How do you grip a protein surface where greasy side chains, charged groups and bare backbone sit side by side? That is the problem posed by this site on an ASCH domain-containing protein from an unclassified Rhodanobacter. Much of the site is loop, and a binder has to cover its hydrophobic patches without leaving polar groups buried and unpaired.

Target sequence: MSTKSARIDYLAAALSAQFPARSVTRTFRMHTERPDSELEPGLFTVLGNGVADYPYEHSDYGPGLDAPAQTELGALRLIVTGQIKLAEGTEGAQVEAAEFDMLADLEAFANAAIGDDKLVTLRLLNARQSAQLDAPYGWIHTEWLLPLLEE

Starting minibinder, 63 residues: DSRKRSVRLFLERVKDFFPPYADEVDRLIDELENTDPDPASLRAFVDRAWDVHFRIYEEHRRR

Modelled complex:
């Protein structure tokens, strides 16, 4: 298992430990492929999304500055999705509220990450929601950076 | 404090990647060493370190 995969696994385990009432997985599936028992309490999926690409070309450093080790500074890009199913007939605004509850949990996780030396540098970048399009199903999509700190 | 060590390692990597900003990042590392270890103080420092990193990144790419 790669060091990157191990870091993602570590983050997923920490998220699961902080929110034991929710489900946490490493494999994204469409809500139609998930049992209600996973969706009803809210399901987070933690995914790798590549490495932060610093768009510096070698020419940006000029003569005498060899290519810096971008890979040494690189941050792991991560996605954490949330998926939830509410009762049939639930209004879009109630779905939206449940999505904000999942986002609040992720924000709390980011704050709690300060206490873990493997996650202290974790950064939540942004979040998106379903725009009520799929009621009674809700989802969120969040993007993160985690510096790859070796040794 | 292993948390401060992780933040310091992050900043050392930023310094290595952005050599023209090394003095500024060294000052930030010094500030880290004087930051209280309580969660709120460390949270605030880490947030500012990321903001400084993004600013350095943007300024450097314009060179």
């Amino acid at each position: 298992m790669s060091t990157k995969s191990a870091r993602i696994d570590y983050l997923a385990a920490a998220l699961s430990a902080q929110f034991p009432a929710r489900s946490v997985t490493r494999t994204f599936r469409m809500h139609t492929e998930r049992p209600d028992s996973e969706l009803e309490p809210g399901l987070f999926t933690v995914l790798g999304n590549g490495v932060a690409d610093y768009p510096y070309e070698h020419s940006d450093y000029g003569p005498g500055l060899d290519a810096p080790a971008q890979t040494e500074l690189g941050a792991l890009r991560l996605i954490v999705t949330g998926q939830i199913k509410l009762a049939e007939g639930t209004e879009g605004a109630q779905v939206e509220a449940a999505e904000f509850d999942m986002l609040a949990d992720l924000e709390a996780f980011a704050n709690a990450a300060i206490g873990d030396d493997k996650l202290v540098t974790l950064r939540l970048l942004n979040a998106r929601q379903s725009a009520q399009l799929d009621a009674p199903y809700g989802w969120i999509h969040t993007e993160w950076l985690l510096p790859l700190l070796e040794e | 404090d292993s948390r401060k060590r992780s933040v310091r390692l992050f900043l050392e990597r930023v310094k290595d990647f952005f050599p023209p900003y090394a003095d500024e990042v060294d000052r930030l590392i010094d500030e880290l060493e004087n930051t209280d270890p309580d969660p709120a103080s460390l949270r605030a420092f880490v947030d500012r370190a990321w903001d400084v990193h993004f600013r350095i990144y943007e300024e450097h790419r314009r060179r």

All structures here are modeled, so every effect on binding is a prediction, not a measurement. The binder meets the target with helices 1 and 3. Each round makes substitutions in the best binder so far, the parent sequence, and only a variant that outranks it is carried forward.

Round 1 tries F17Y+L42K, and predicted affinity is far lower. In the parent sequence, F17 on helix 1 lies against the target's Y54, Y56, P68 and L73, while L42 on helix 3 covers the target's I114. The variant has no reliable docked structure. A charge beside that isoleucine is plausibly costly, but the two effects cannot be separated.

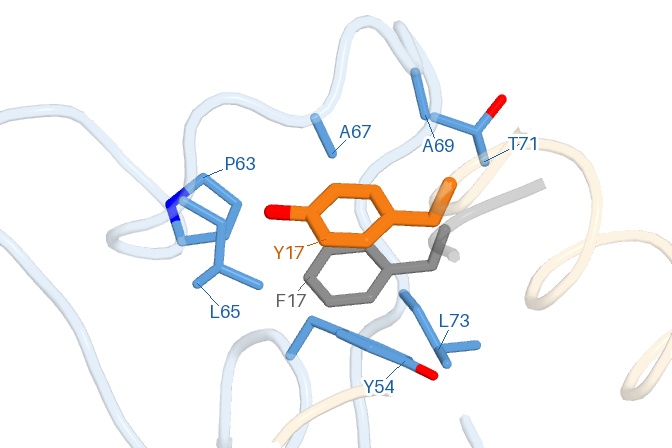
F17Y, with the old side chain in gray, the new one in orange, and target residues including Y54 and L73 in blue. Here and below, any dashes link polar atoms that lie close in one sampled model; a bond that most other predictions lack is treated as absent in the text.

Round 2 makes F17Q, which ranks about the same. Glutamine keeps only the contact with target L73, and binder H53 loses its hydrogen bond to target Y54. The ring's broad packing apparently adds little here. The parent sequence stays.

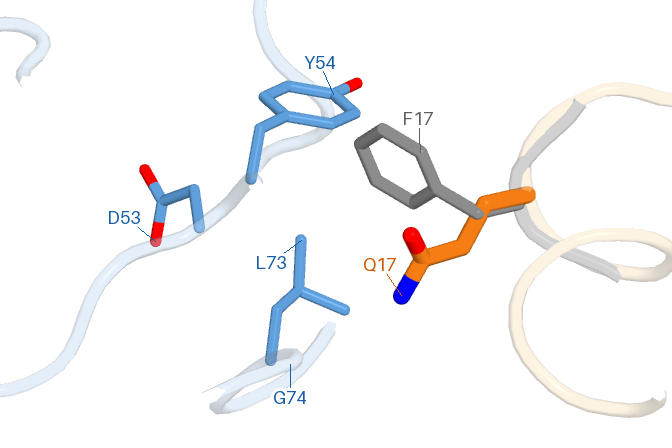
F17Q near target D53, Y54 and L73, with the old binder overlaid on the new pose.

With R13Q in round 3, predicted affinity is essentially unchanged. Both side chains reach from helix 1 to hydrogen-bond with the backbone of target L148, which suggests that a neutral amide can do this job. The substitution is not kept.

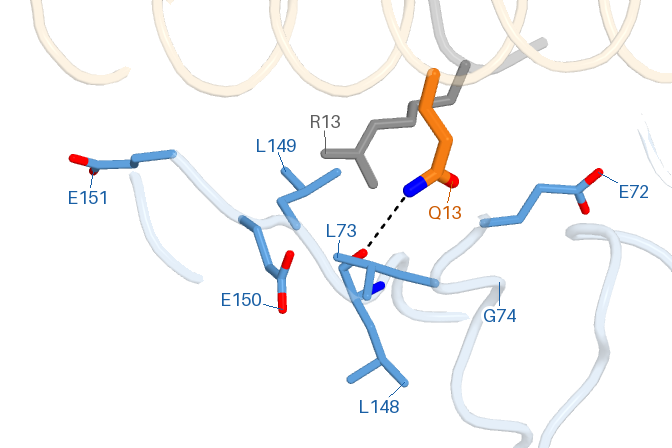
R13Q beside target G74, L148 and L149.

Round 4 introduces Y57K, and the variant is predicted to bind more tightly. On helix 3, tyrosine rests against target P55 and Y56, whereas lysine touches only Y56. The hydrogen bond from binder H53 to target Y54 also disappears, so the contacts do not explain the gain. Y57K enters the parent sequence.

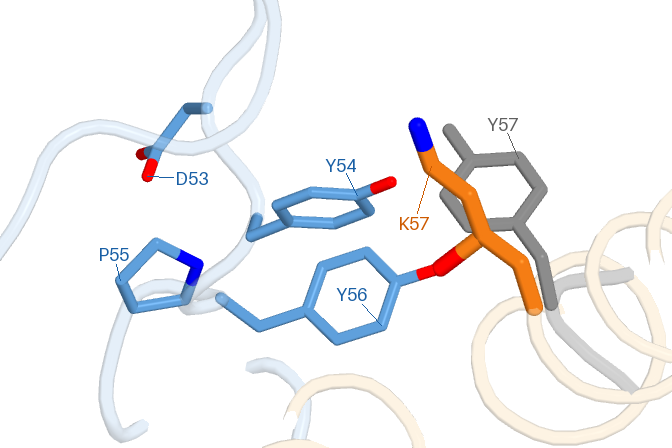
Y57K alongside target D53, Y54, P55 and Y56.

In round 5, V7Q+R13M+P20W ranks far lower. Binder V7 had covered target V120, R13 had bonded to the backbone of target G74 and L148, and the loop residue P20 had no consistent partner. The variant cannot be placed with confidence. Making a hydrophobic contact polar or removing a hydrogen-bond donor could each hurt, as could changing the loop.

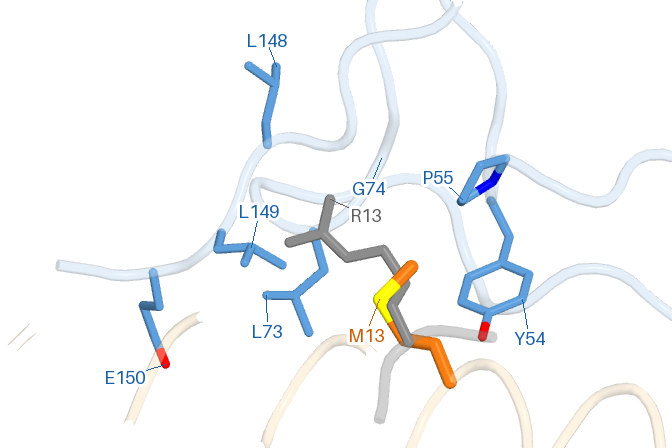
R13M with target L73, G74, L148 and L149.

Round 6 combines R3E+F17M+P20A, and the design is predicted to bind much more weakly. In the parent sequence, R3 lies along target G115 and D117, and F17 meets target Y54 and P55. Glutamate at position 3 might be repelled by that aspartate, but with three changes and no trustworthy pose, this remains a guess.

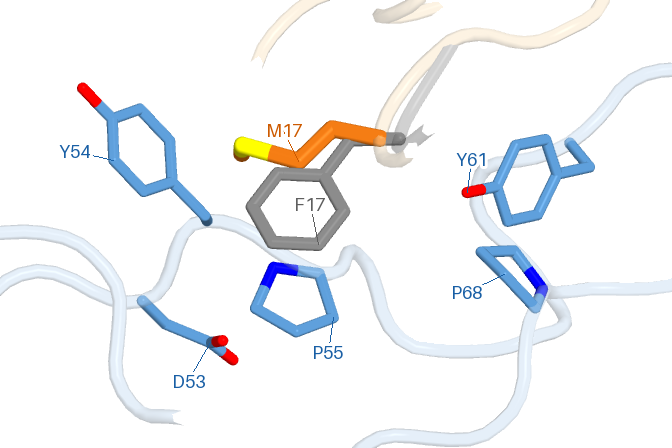
F17M near target Y54 and P55, with the variant overlaid on the earlier design's pose.

Round 7 tests P39N, and predicted affinity is higher. Proline, early in helix 3, only grazes target I114, while asparagine settles against it. Binder R3 also gains a hydrogen bond to the backbone of that isoleucine, and binder F18 reaches target P55. The compact, more flexible residue may let the helices seat better. P39N is kept.

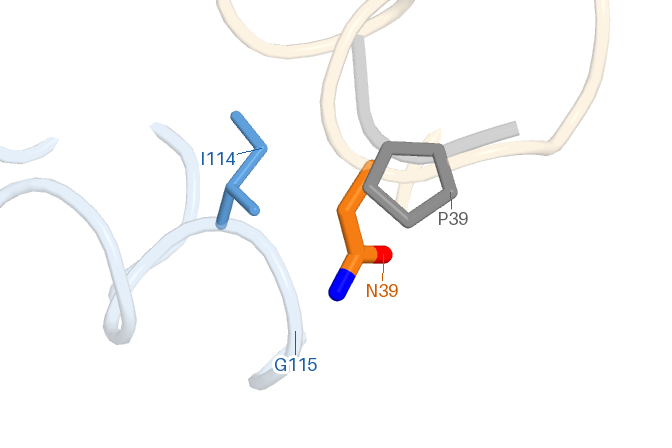
P39N next to target I114 and G115.

V14Y, in round 8, ranks lower. Valine on helix 1 scarcely reaches target Y54, while tyrosine makes real contact with it, and binder F17 picks up target L73. Added contact does not account for the drop, though the ring may be too bulky for this spot.

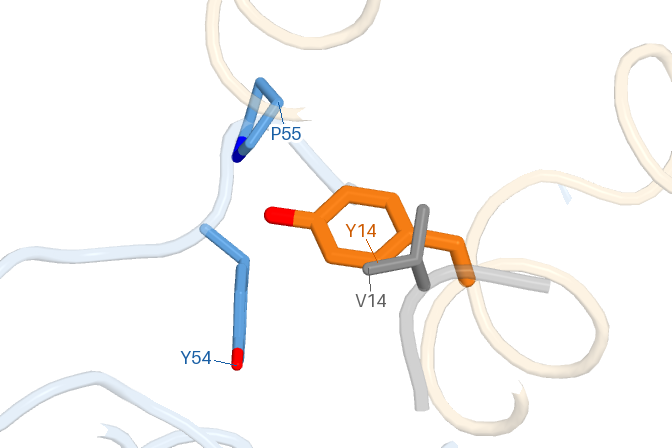
V14Y facing target Y54 and P55.

Round 9 pairs L11R+F17M and gives a far lower predicted affinity. Binder F17 had rested on target Y54, L11 had no lasting target contact, and no dependable complex emerges for the variant. If L11 supports the binder's own core, arginine could disturb the fold, but the methionine may also be responsible.

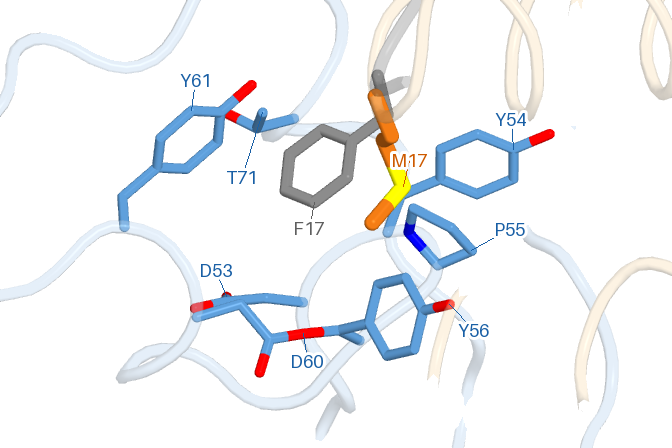
F17M near target Y54, P55 and Y56, with the variant superimposed on the earlier design's pose.

Round 10 returns to R13Q, and the ranking again holds roughly level. This time the parent's arginine leans on target Y54 and L73, and glutamine exchanges that packing for a hydrogen bond to the backbone of target L148. The trade appears even, and R13 stays.

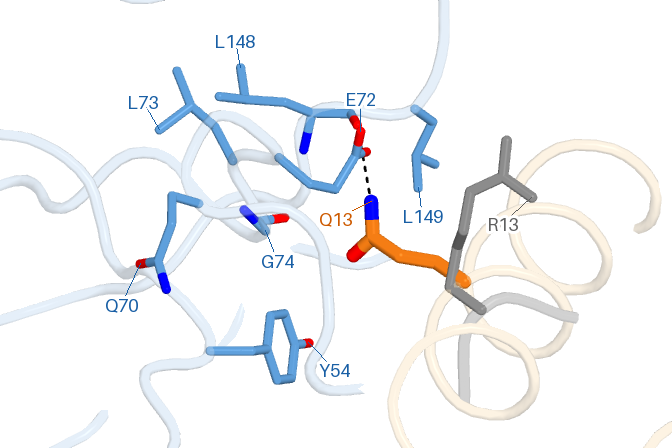
R13Q among target Y54, L73 and L148.

In round 11, the N39F variant is predicted to bind far more weakly. Phenylalanine spreads over target G115 as well as I114, and binder F10 gains target L149, but binder R3 loses its bond to the I114 backbone. That bond arrived with P39N, so a large ring may disrupt an arrangement that asparagine permits.

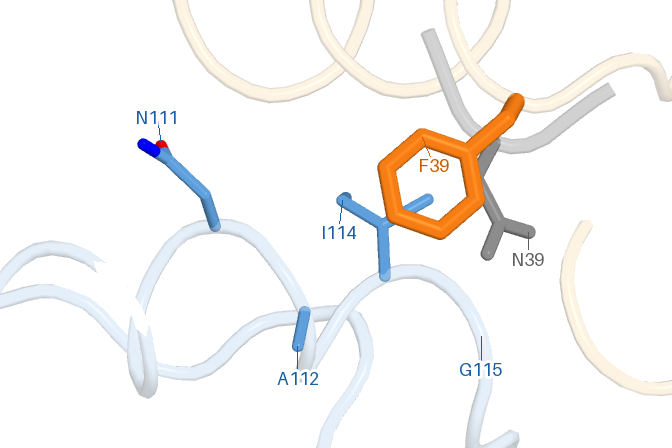
N39F beside target N111, I114 and G115.

Round 12 brings S6T+F10W+F18Y, which ranks higher. On helix 1, threonine preserves serine's hydrogen bond to the backbone of target D117 and adds contact with target V120. Tryptophan retains target T121 and P147 while exchanging Y54 for L149. In the binder's loop, residue 18 leaves target P55 and only brushes D53 and L73. Binder K57 also forms a salt bridge with target D53. Fuller hydrophobic packing may help, but credit belongs to the set, and all three are carried forward.

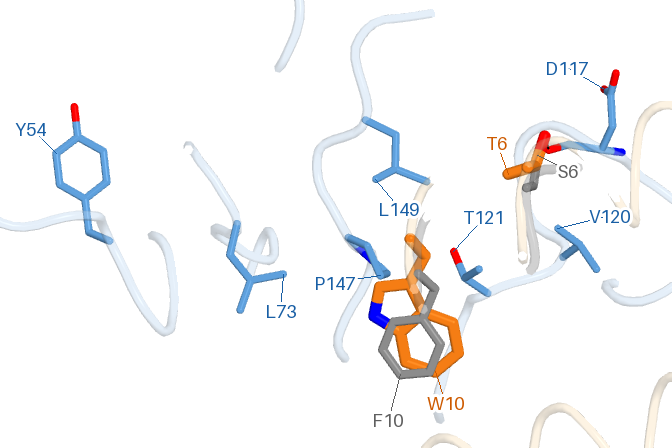
F10W and S6T with target D117, V120, T121, P147 and L149.

F17E+H53R+K57Y leaves predicted affinity about where it was in round 13. Binder residue 53, previously just skimming the target, gains a salt bridge and a backbone hydrogen bond with target D53. Binder residue 57 gives up its own bridge to that aspartate and lies against target Y54 and P68. Meanwhile, F17E replaces packing against target P55 and L73 with a negative charge near the same aspartate. Gains and losses may cancel, and none of the three is kept.

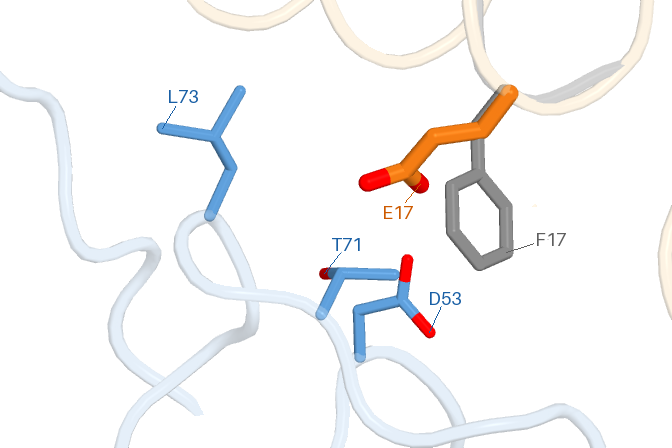
F17E near target D53, T71 and L73, with the old binder overlaid on the new pose.

Round 14 puts L42F+R43Y+H53F on helix 3, and the design ranks far lower. F42 adds target V120 to its I114 contact, and F53 reaches target Y54. Y43 still touches target N111 and I114 but lacks arginine's hydrogen bond to the backbone of target A110. That loss, or crowding by the rings, could outweigh the new packing.

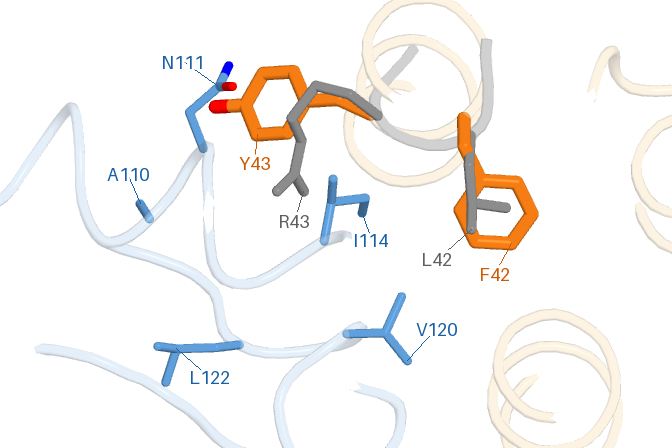
R43Y and L42F around target A110, N111, I114 and V120.

With D16R+F17Q in round 15, the design is predicted to bind more tightly. On helix 1, residue 16 goes from touching target T71 to forming a salt bridge with target E72. Residue 17 trades target P55 and L73 for a hydrogen bond to the backbone of target D53, and binder R13 gains one to the backbone of target G74. Since F17Q alone was neutral, the new charge pair is an appealing explanation, but that test used a different parent sequence. Both substitutions are kept.

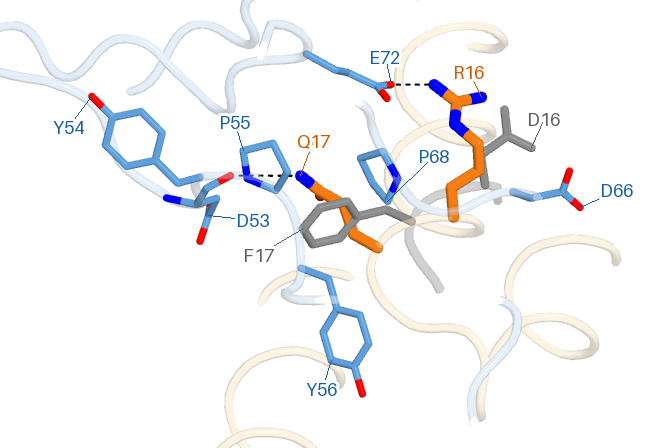
F17Q and D16R with target D53, P55 and E72.

Round 16 makes W50Y, and predicted affinity is much lower. From helix 3, tyrosine still hydrogen-bonds to the backbone of target T121 and touches R123 and P147, but it misses L145. Binder R43 and F54 also lose contact with target N111 and R123, respectively. The breadth of tryptophan's double ring seems to matter beyond its hydrogen bond.

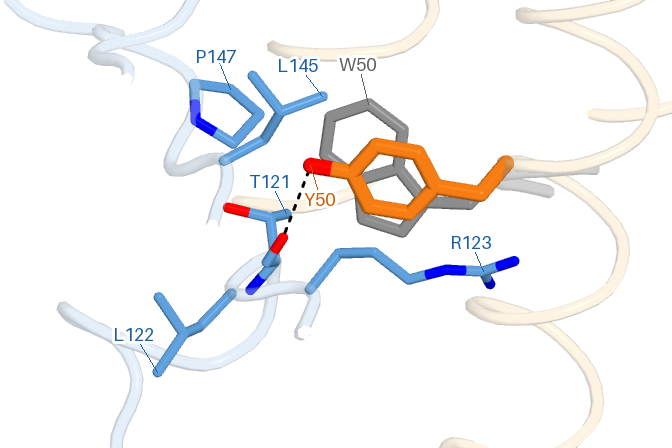
W50Y against target T121, R123, L145 and P147.

In round 17, V46T ranks lower. Valine on helix 3 sits against target I114, whereas threonine only grazes I114 and V120, and binder K57 loses its packing against target D53. The two side chains are similar in shape, so the likely cost is a hydroxyl where a methyl suits the hydrophobic surface.

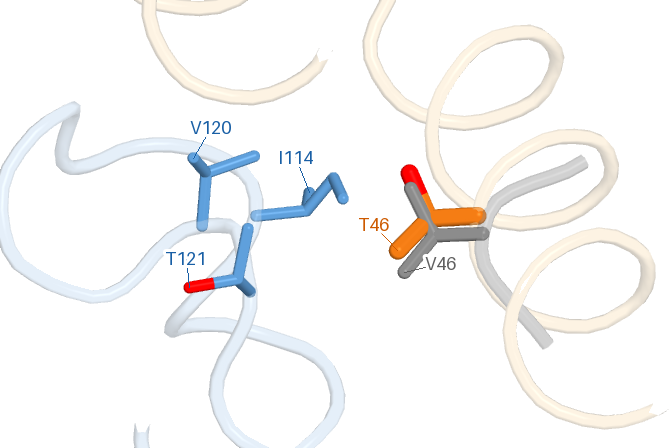
V46T near target I114, V120 and T121.

Round 18 tries R3Y+R13Y, which is predicted to bind far more weakly. Both arginines had hydrogen-bonded to target backbone, R3 at I114 and R13 at G74 and L148. The variant's placement is too uncertain to read contacts from. Tyrosine probably cannot match arginine's flexible reach and multiple donors, though either substitution could dominate.

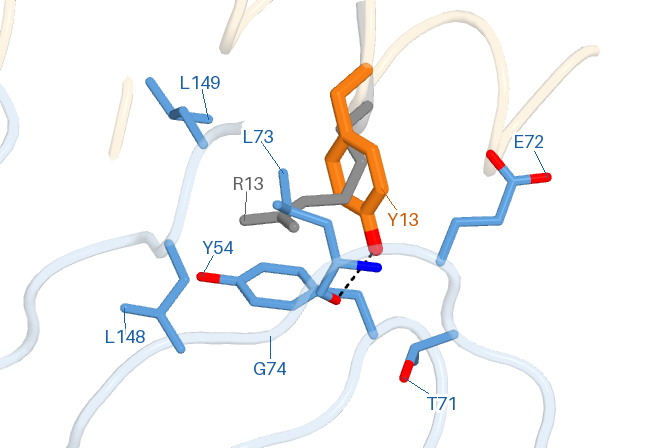
R13Y with target E72, G74 and L148.

The best design is the one from round 15. It carries S6T+F10W+D16R+F17Q+F18Y+P39N+Y57K, ranks far higher than the starting binder, and has a confidently modeled interface.

Final sequence: DSRKRTVRLWLERVKRQYPPYADEVDRLIDELENTDPDNASLRAFVDRAWDVHFRIKEEHRRR

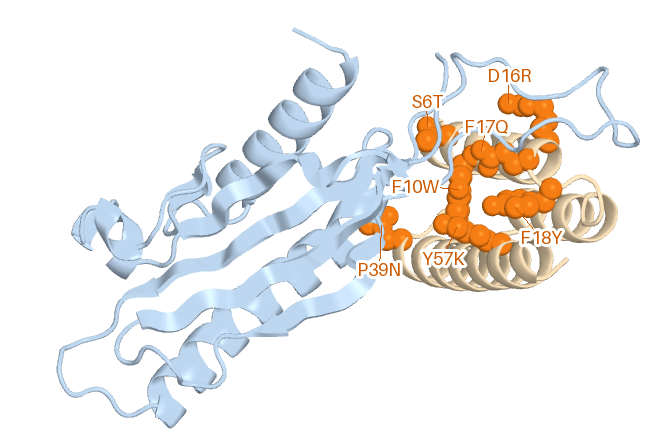
The whole final complex, with the target in pale blue, the binder in pale orange, and side chains that differ from the start as orange spheres.

The predictions favor a closely fitted hydrophobic center. Binder position 50 prefers tryptophan to tyrosine over target L145 and P147, flanked by the binder's W10 and F54. Around target I114, the favored binder residues are a nonpolar valine at 46 and a compact asparagine at 39, with L42 alongside. Binder T6 and V7 cover target V120.

Around that center, the favored design uses polar side chains to hold the target's backbone: R3, T6, R13, Q17 and R43, with glutamine also tolerated at 13 in earlier parents. Its charges complement the target's, pairing binder R16 with E72, binder K57 with D53, and the binder's untested D47 and D51 with R123.

The predictions argue against large rings at binder positions 14 and 39, a smaller ring at 50 and a hydroxyl at 46. Replacing R3, L42 or R43 also looks risky, though that evidence comes only from combined substitutions. On this target, extra contact alone is a poor guide, and the models favor side chains that fit the hydrophobic patches while leaving the hydrogen bonds to the target's backbone intact.